# Shaping a nanobody interface against ribosomal protein eL22z

This site on the eukaryotic large ribosomal subunit protein eL22z poses a mixed chemical problem. Aromatic and aliphatic side chains lie among charged residues and accessible backbone, largely in loops, so a binder must cover nonpolar surface while satisfying the polar groups beside it. No experiment supports the structures or outcomes that follow; both are computed.

Target sequence: MSRGGAAVAKGKKKGVSFTIDCSKPVDDKIMEIASLEKFLQERIKVGGKAGALGDSVTITREKSKITVTADGQFSKRYLKYLTKKYLKKHNVRDWLRVIAANKDRNLYELRYFNIAENEGEEED

Starting nanobody sequence: QVQLVESGGALVQPGGSLRLSCAASGFTISSGLFRWYRQAPGKEREWVAGMLVAIGRASYEDSVKGRFTISRDDARNTVYLQMNSLKPEDTAVYYCNVLVGGDYWGQGTQVTVSS

Modelled complex:
């Protein structure tokens, strides 16, 4: 049976998914979620080429969260790296950290600096 | 409507000091991220300093750390940039910016550091 409706929003690919929760800076109006989404679409490399995501990487957005789903070579660390690059480009890096929020989930949160609390988050 | 008006730009000697003002209208400076940028002739606009109002935390580009201080006066709805130990390379048009649901820019004020 033909699946000619590929443009219809297909949810999930088998593989890994990582989410960035940008609620705090978005609620405080210092970040626009669509701007981060666009940045990731343009900068994620697939086969050495940036911006050529195809079906290998899907970026979805819900409210103030962005989810990257990939079936190939894509790590949580790579998403953190790109997110930090975004924060630097937009001159907000000095106030925001990309923090792993939960060991059982592939979730990062953008949090304002709180030095004492942040040092314990990455011990695993 | 958000408006920002910079003032205080002047010609100063190397080693001198200058305070720039950014008067805000159309909103209260109780939220957002206030920033100062500068643009020297023939160069791209570069970030200089910022203050996130929600947590009262300022940050600075490496080349101005220790020399420039961003501050605010809520009663006057104004943000300042105190510039000390000025160098010729600080010569630029300085722009006030606020990120509050969008980017808003002032018109700029000229700072010239020359003997």
């Amino acid at each position: 049976m033909s699946r000619g409706g590929a443009a219809v929003a297909k949810g999930k690919k088998k593989g890994v998914s990582f989410t960035i929760d940008c609620s705090k800076p978005v609620d405080d109006k210092i970040m626009e979620i669509a701007s981060l989404e666009k940045f990731l679409q343009e900068r994620i490399k697939v086969g050495g080429k940036a911006g050529a995501l195809g079906d290998s990487v899907t970026i979805t957005r819900e409210k103030s969260k962005i989810t990257v789903t990939a079936d190939g070579q894509f790590s949580k660390r790579y998403l953190k790296y790109l997110t930090k690059k975004y924060l630097k480009k937009h001159n907000v890096r000095d106030w925001l950290r990309v923090i792993a929020a939960n060991k059982d989930r592939n979730l990062y949160e953008l949090r304002y600096f709180n030095i004492a609390e942040n040092e314990g988050e990455e011990e695993d | 409507q958000v408006q920002l008006v910079e003032s205080g730009g002047a010609l100063v000697q190397p080693g001198g000091s200058l305070r720039l003002s950014c008067a805000a209208s159309g909103f209260t400076i109780s939220s957002g991220l206030f920033r100062w940028y500068r643009q020297a002739p023939g160069k791209e606009r570069e970030w200089v300093a910022g203050m996130l109002v929600a947590i009262g935390r300022a940050s600075y580009e490496d080349s101005v750390k220790g020399r420039f201080t961003i501050s605010r006066d809520d009663a006057r709805n104004t943000v300042y940039l105190q510039m000390n130990s000025l160098k010729p390379e600080d010569t630029a048009v300085y722009y006030c910016n606020v990120l509050v649901g969008g980017d808003y820019w002032g018109q700029g004020t000229q700072v010239t550091v020359s003997s």

Numbering runs sequentially along each chain and follows no antibody scheme. Mutations always refer to the binder.

In the starting model, binder L33, W47, L52, R57 and S59 gather around target W95, while binder I55 meets target Y112. Binder R35 and Y37 form hydrogen bonds with target H90 and N91, respectively, and CDR3 lies along target K29 and I30.

## 1. F34Y+I55T

The predicted interaction with the target benefits from F34Y+I55T. Position 34, in CDR1, makes no lasting target contact with either ring. In CDR2, the smaller, more polar T55 keeps the isoleucine's contact with target Y112, and binder R57 gains a hydrogen bond to the backbone of target D94. The loop may settle more favorably, but neither mutation can be credited alone. Both are carried forward.

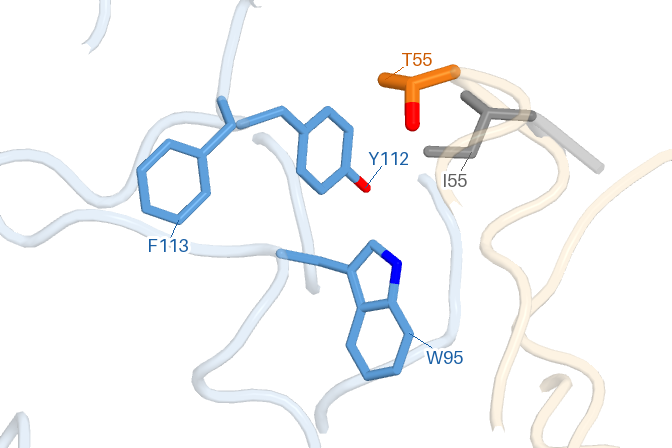
I55T near target W95, Y112 and F113, with the old side chain gray, the new one orange and target residues blue. Each close-up shows one of several predicted models, with close polar atoms joined by dashes; the description keeps to bonds found in a majority of the models.

## 2. G32D+L33Y

G32D+L33Y is predicted to be a large regression from the best design so far. In CDR1, G32 grazes target D28 and I30, while L33 rests against target I30, V92 and W95. The variant cannot be placed reliably. Aspartate might repel D28, and tyrosine might crowd a space suited to leucine.

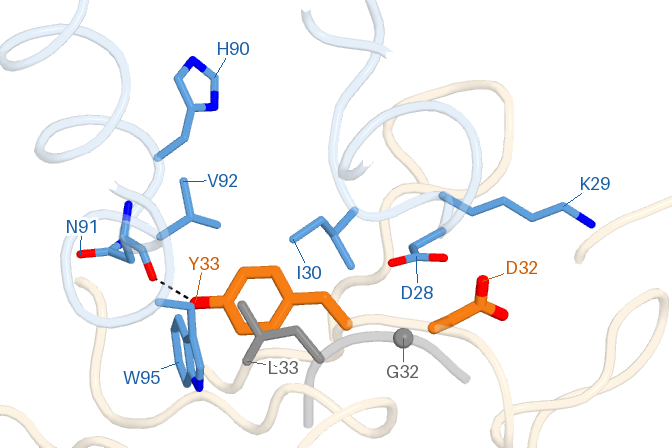
G32D+L33Y with target D28, K29, I30, H90, N91, V92 and W95.

## 3. A54I

Predicted affinity after A54I stands above that of the best design so far. This CDR2 position contacts target Y112 both before and after the mutation. The larger, branched side chain plausibly covers more of the aromatic ring without needing a new partner. A54I is retained.

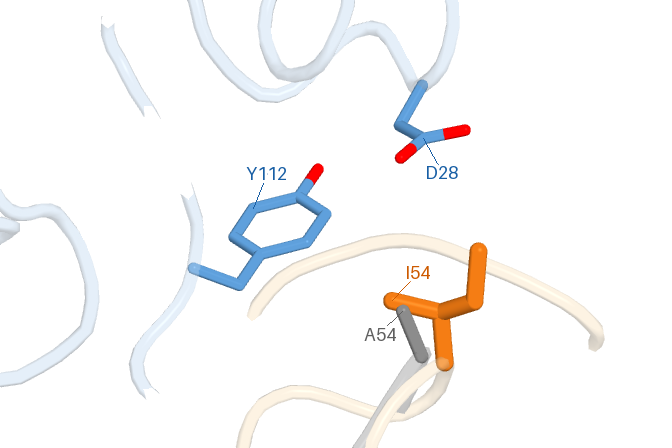
A54I with target D28 and Y112.

## 4. L99R

The modelled interaction suffers with L99R. In CDR3, arginine preserves leucine's contact with target I30 and adds a hydrogen bond to that residue's backbone. The bond may not repay the cost of confining a flexible, charged side chain beside a nonpolar one.

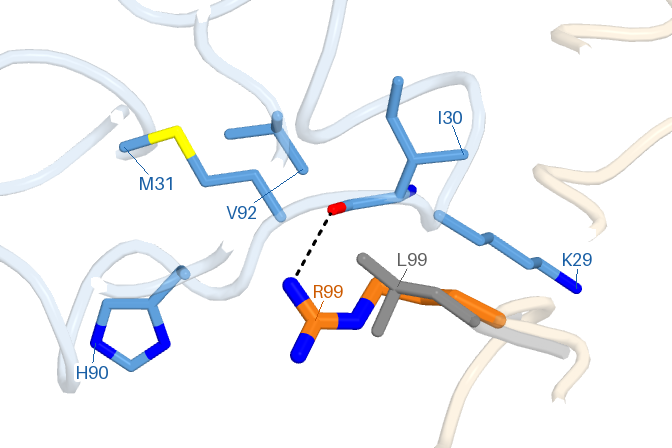
L99R with target K29, I30, M31, H90 and V92.

## 5. R35P+G50A

R35P+G50A registers as a large predicted setback. In the best design so far, R35 of CDR1 bonds to the backbone of target H90 and N91, and G50 of CDR2 only brushes target W95. Both replacements lie against W95, but proline cannot donate arginine's hydrogen bonds, and the pose shifts.

Binder S31 now reaches target K29, and binder L33 trades target V92 for I30 and I115. Framework residues Y37 and W47 both lose target N91. The new contacts apparently cannot replace this anchorage.

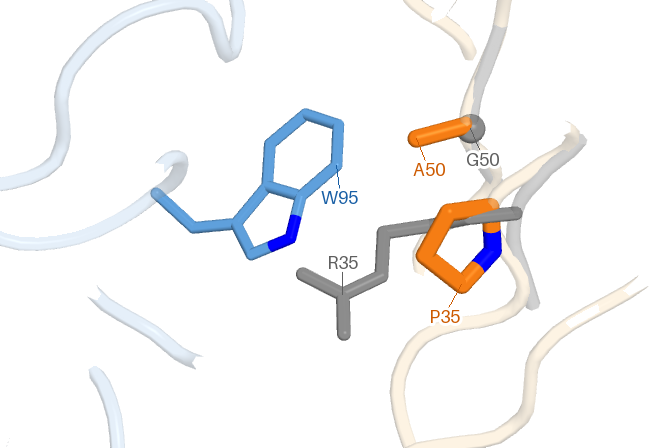
R35P+G50A at target W95, with the old binder laid onto the new pose.

## 6. L52I

Computed affinity after L52I falls far below that of the best design so far. L52, in CDR2, spans target I30, W95 and Y112, whereas its isomer yields no dependable pose. Size and hydrophobicity are conserved, which points to shape: branching next to the backbone probably disturbs the fit.

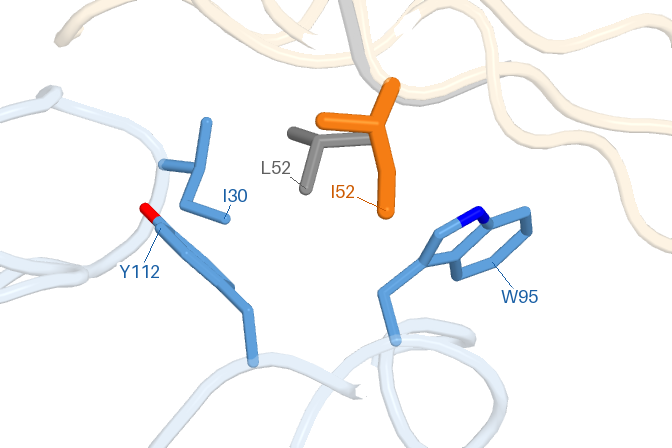
L52I with target I30, W95 and Y112, the variant laid onto the earlier design's pose.

## 7. G32A+L33Y

The interaction is predicted to suffer greatly with G32A+L33Y. Beforehand, G32 skims target I30 and L33 meets target V92 and W95; afterwards, the binding geometry is uncertain. Alanine is uncharged, so repulsion cannot explain both this round and round 2. Their shared tyrosine is a suspect, although both also remove the glycine.

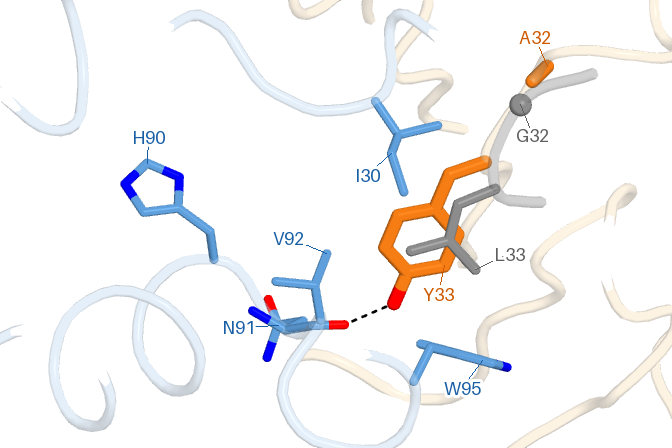
G32A+L33Y with target I30, H90, N91, V92 and W95.

## 8. R35K+G50S

R35K+G50S marks a steep predicted decline from the best design so far, and the model finds no convincing placement. Lysine keeps the charge but lacks the broad guanidinium group suited to bridging the backbone of target H90 and N91. Serine adds a polar side chain where glycine narrowly meets target W95. Either could be responsible.

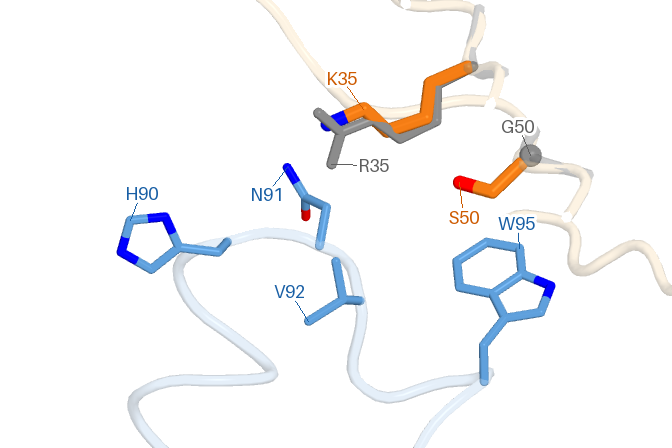
R35K+G50S with target H90, N91, V92 and W95, the variant laid onto the earlier design's pose.

## 9. L52V+G101I

Expected affinity after L52V+G101I is far lower, and the pose is unresolved. Valine shortens the side chain that spans target I30, W95 and Y112, and branches early as isoleucine does. In CDR3, G101 forms a backbone-to-backbone hydrogen bond with target K29, which a bulky residue could strain. Round 6 makes position 52 a plausible cause without clearing position 101.

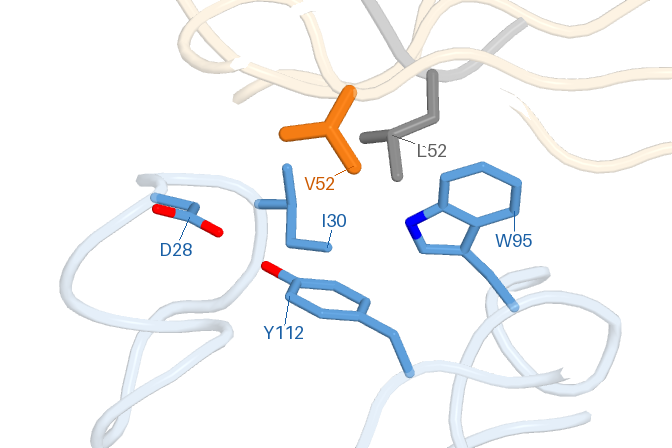
L52V with target D28, I30, W95 and Y112.

## 10. T55Y+V100E

The modelled interaction suffers heavily with T55Y+V100E. Y55 keeps target Y112 and also reaches I115, but binder I54 loses Y112 and binder R57 no longer lies against target W95. In CDR3, glutamate touches target K29 as valine does, with no salt bridge apparent. The large ring may displace its CDR2 neighbors, though the glutamate could also contribute.

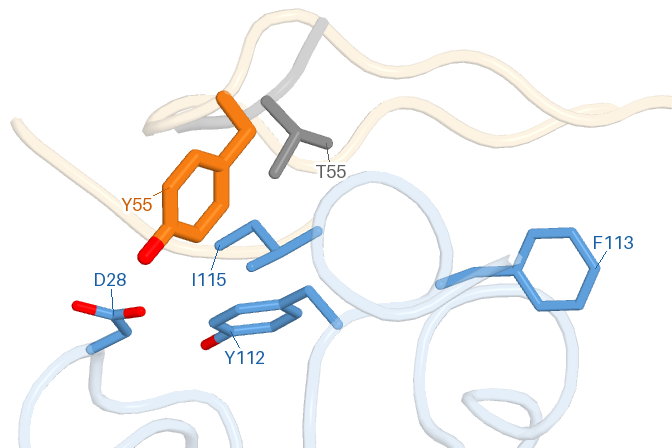
T55Y with target D28, Y112, F113 and I115.

## 11. L33I+R57L

L33I+R57L is a large computed regression. I33 adds target I30 to the contacts with V92 and W95. In CDR2, L57 retains arginine's backbone hydrogen bond and side-chain contact with target W95, but gives up target F113 and the bond to the D94 backbone. Binder I54 gains target D28, while T55 leaves Y112. Leucine probably lacks the reach and polar tip that position 57 uses.

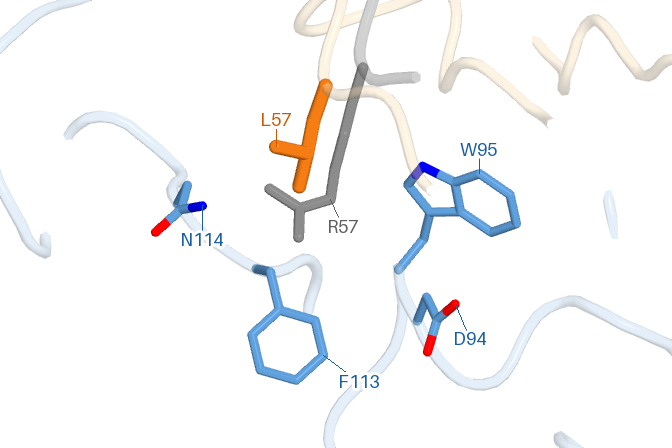
R57L with target D94, W95, F113 and N114.

## 12. L99F

Predicted affinity after L99F stands below that of the best design so far. The ring keeps leucine's contact with target I30 and extends to M31 and E32. The contacts alone do not explain the decline, but together with L99R it suggests that larger side chains fit poorly here.

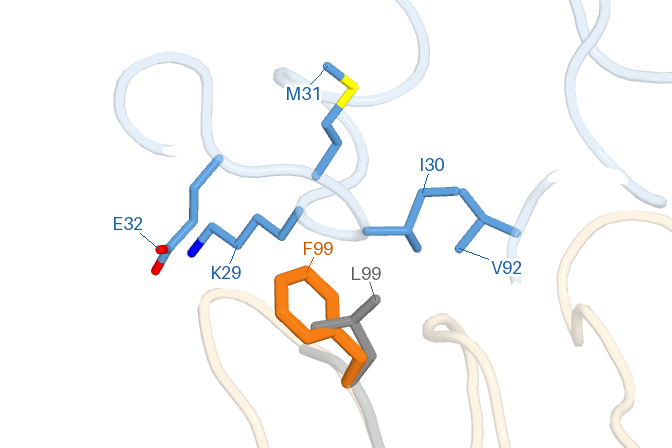
L99F with target K29, I30, M31, E32 and V92.

## 13. R35D

The predicted interaction deteriorates sharply with R35D, and no trustworthy pose emerges. Aspartate is short and negative, and cannot donate arginine's hydrogen bonds to the backbone carbonyls of target H90 and N91. This single mutation isolates the importance of position 35, consistent with rounds 5 and 8.

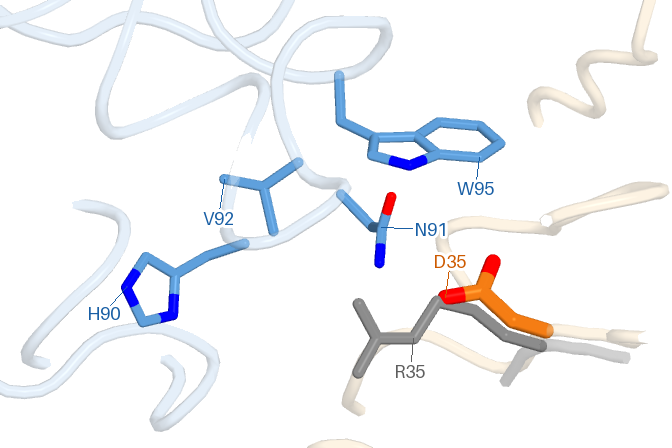
R35D with target H90, N91, V92 and W95.

## 14. L33V+R57W

L33V+R57W amounts to a large predicted step down from the best design so far. V33 keeps target W95 but exchanges V92 for I30. W57 spreads over target W95, Y112, F113 and N114, yet loses the hydrogen bonds to D94 and W95.

Binder S31 and G32 engage target D28, the latter through a backbone bond, while binder W47 loses target W95 and T55 loses Y112. Broader coverage seems a poor substitute for the original arrangement, although the two mutations are not separated.

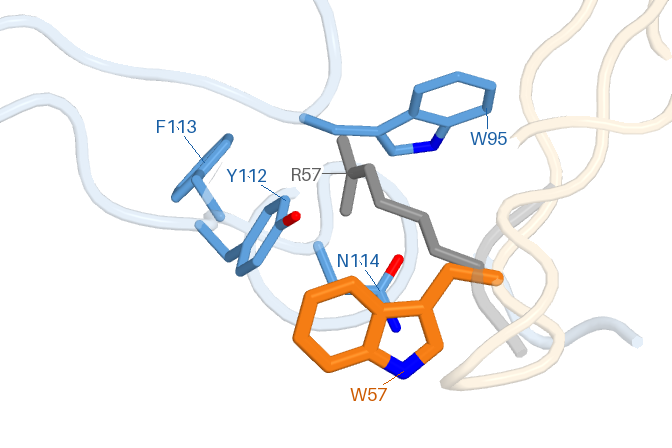
R57W with target W95, Y112, F113 and N114, the old binder laid onto the new pose.

## 15. L33I

Modelled affinity after L33I alone is lower than that of the best design so far. Isoleucine again adds target I30 to V92 and W95. Binder S31 gains contact and a hydrogen bond with target D28, but binder T55 loses target Y112, suggesting that the altered branching unsettles neighboring loops. The decline is milder than in round 11, implying that R57L carries its own cost there.

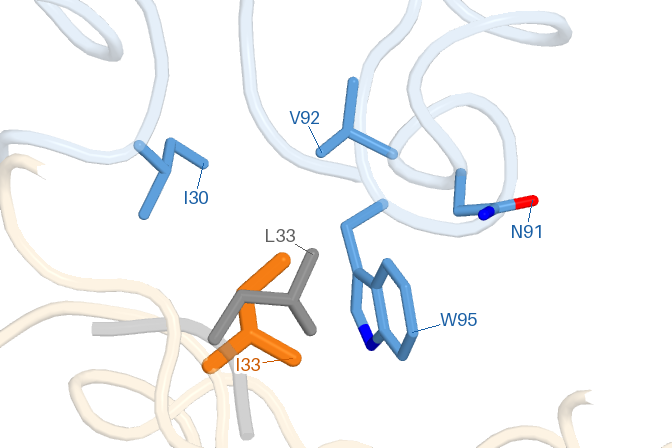
L33I with target I30, N91, V92 and W95.

## 16. G32A+L52Y

The computed interaction suffers severely with G32A+L52Y, leaving the binder without a well-defined position. Alanine adds bulk where glycine grazes target I30, and tyrosine may overfill the space that leucine occupies among target I30, W95 and Y112. Position 52 is already known to be sensitive in the models, but G32A remains a possible contributor.

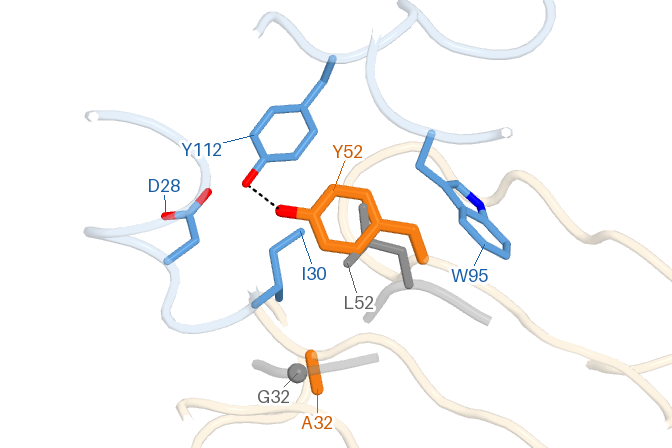
G32A+L52Y with target D28, I30, W95 and Y112.

## 17. A58T+V100W

A58T+V100W is a predicted improvement on the best design so far. Position 58, in CDR2, stays in marginal contact with target W95, and position 100 stays against target K29. An indole could cover lysine's aliphatic stem and interact with its charge, but the partners are unchanged and neither mutation is tested alone. Both are kept.

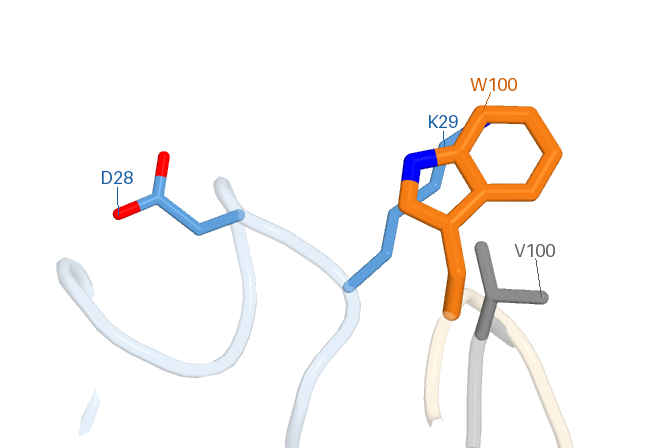
V100W with target D28 and K29.

## The final design

The best design overall carries F34Y+A54I+I55T+A58T+V100W. It is predicted to bind far better than the starting nanobody, with moderate confidence in the modelled interface.

Final sequence: QVQLVESGGALVQPGGSLRLSCAASGFTISSGLYRWYRQAPGKEREWVAGMLVITGRTSYEDSVKGRFTISRDDARNTVYLQMNSLKPEDTAVYYCNVLWGGDYWGQGTQVTVSS

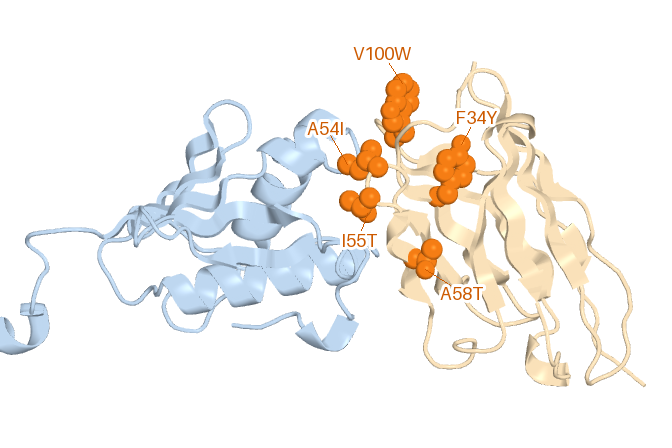
The final complex, with the target pale blue, the binder pale orange and side chains that differ from the start shown as orange spheres.

## What the target asks of a binder

The predictions favor a closely fitted nonpolar core around target I30, V92 and W95, supplied by leucines at binder positions 33, 52 and 99 and by framework W47. Even isoleucine is a poorer fit at 33 and 52, and neither arginine nor phenylalanine matches leucine at 99.

Around this core, the models favor directed hydrogen bonds: binder R35 to the backbone of target H90 and N91, Y37 to N91, R57 to D94 and W95, S59 to D94, and the G101 backbone to K29. The evidence is most direct for R35.

Predicted gains lie at the margins. Isoleucine at binder position 54 suits target Y112, while threonine at 55 and tryptophan at 100, beside target K29, are favored only as parts of paired mutations. The predictions argue against replacing either arginine and, less certainly, against bulky rings at 33, 52 or 55 and the loss of glycine at 32, 50 or 101. Extra contacts are no guide by themselves, especially when established ones are displaced.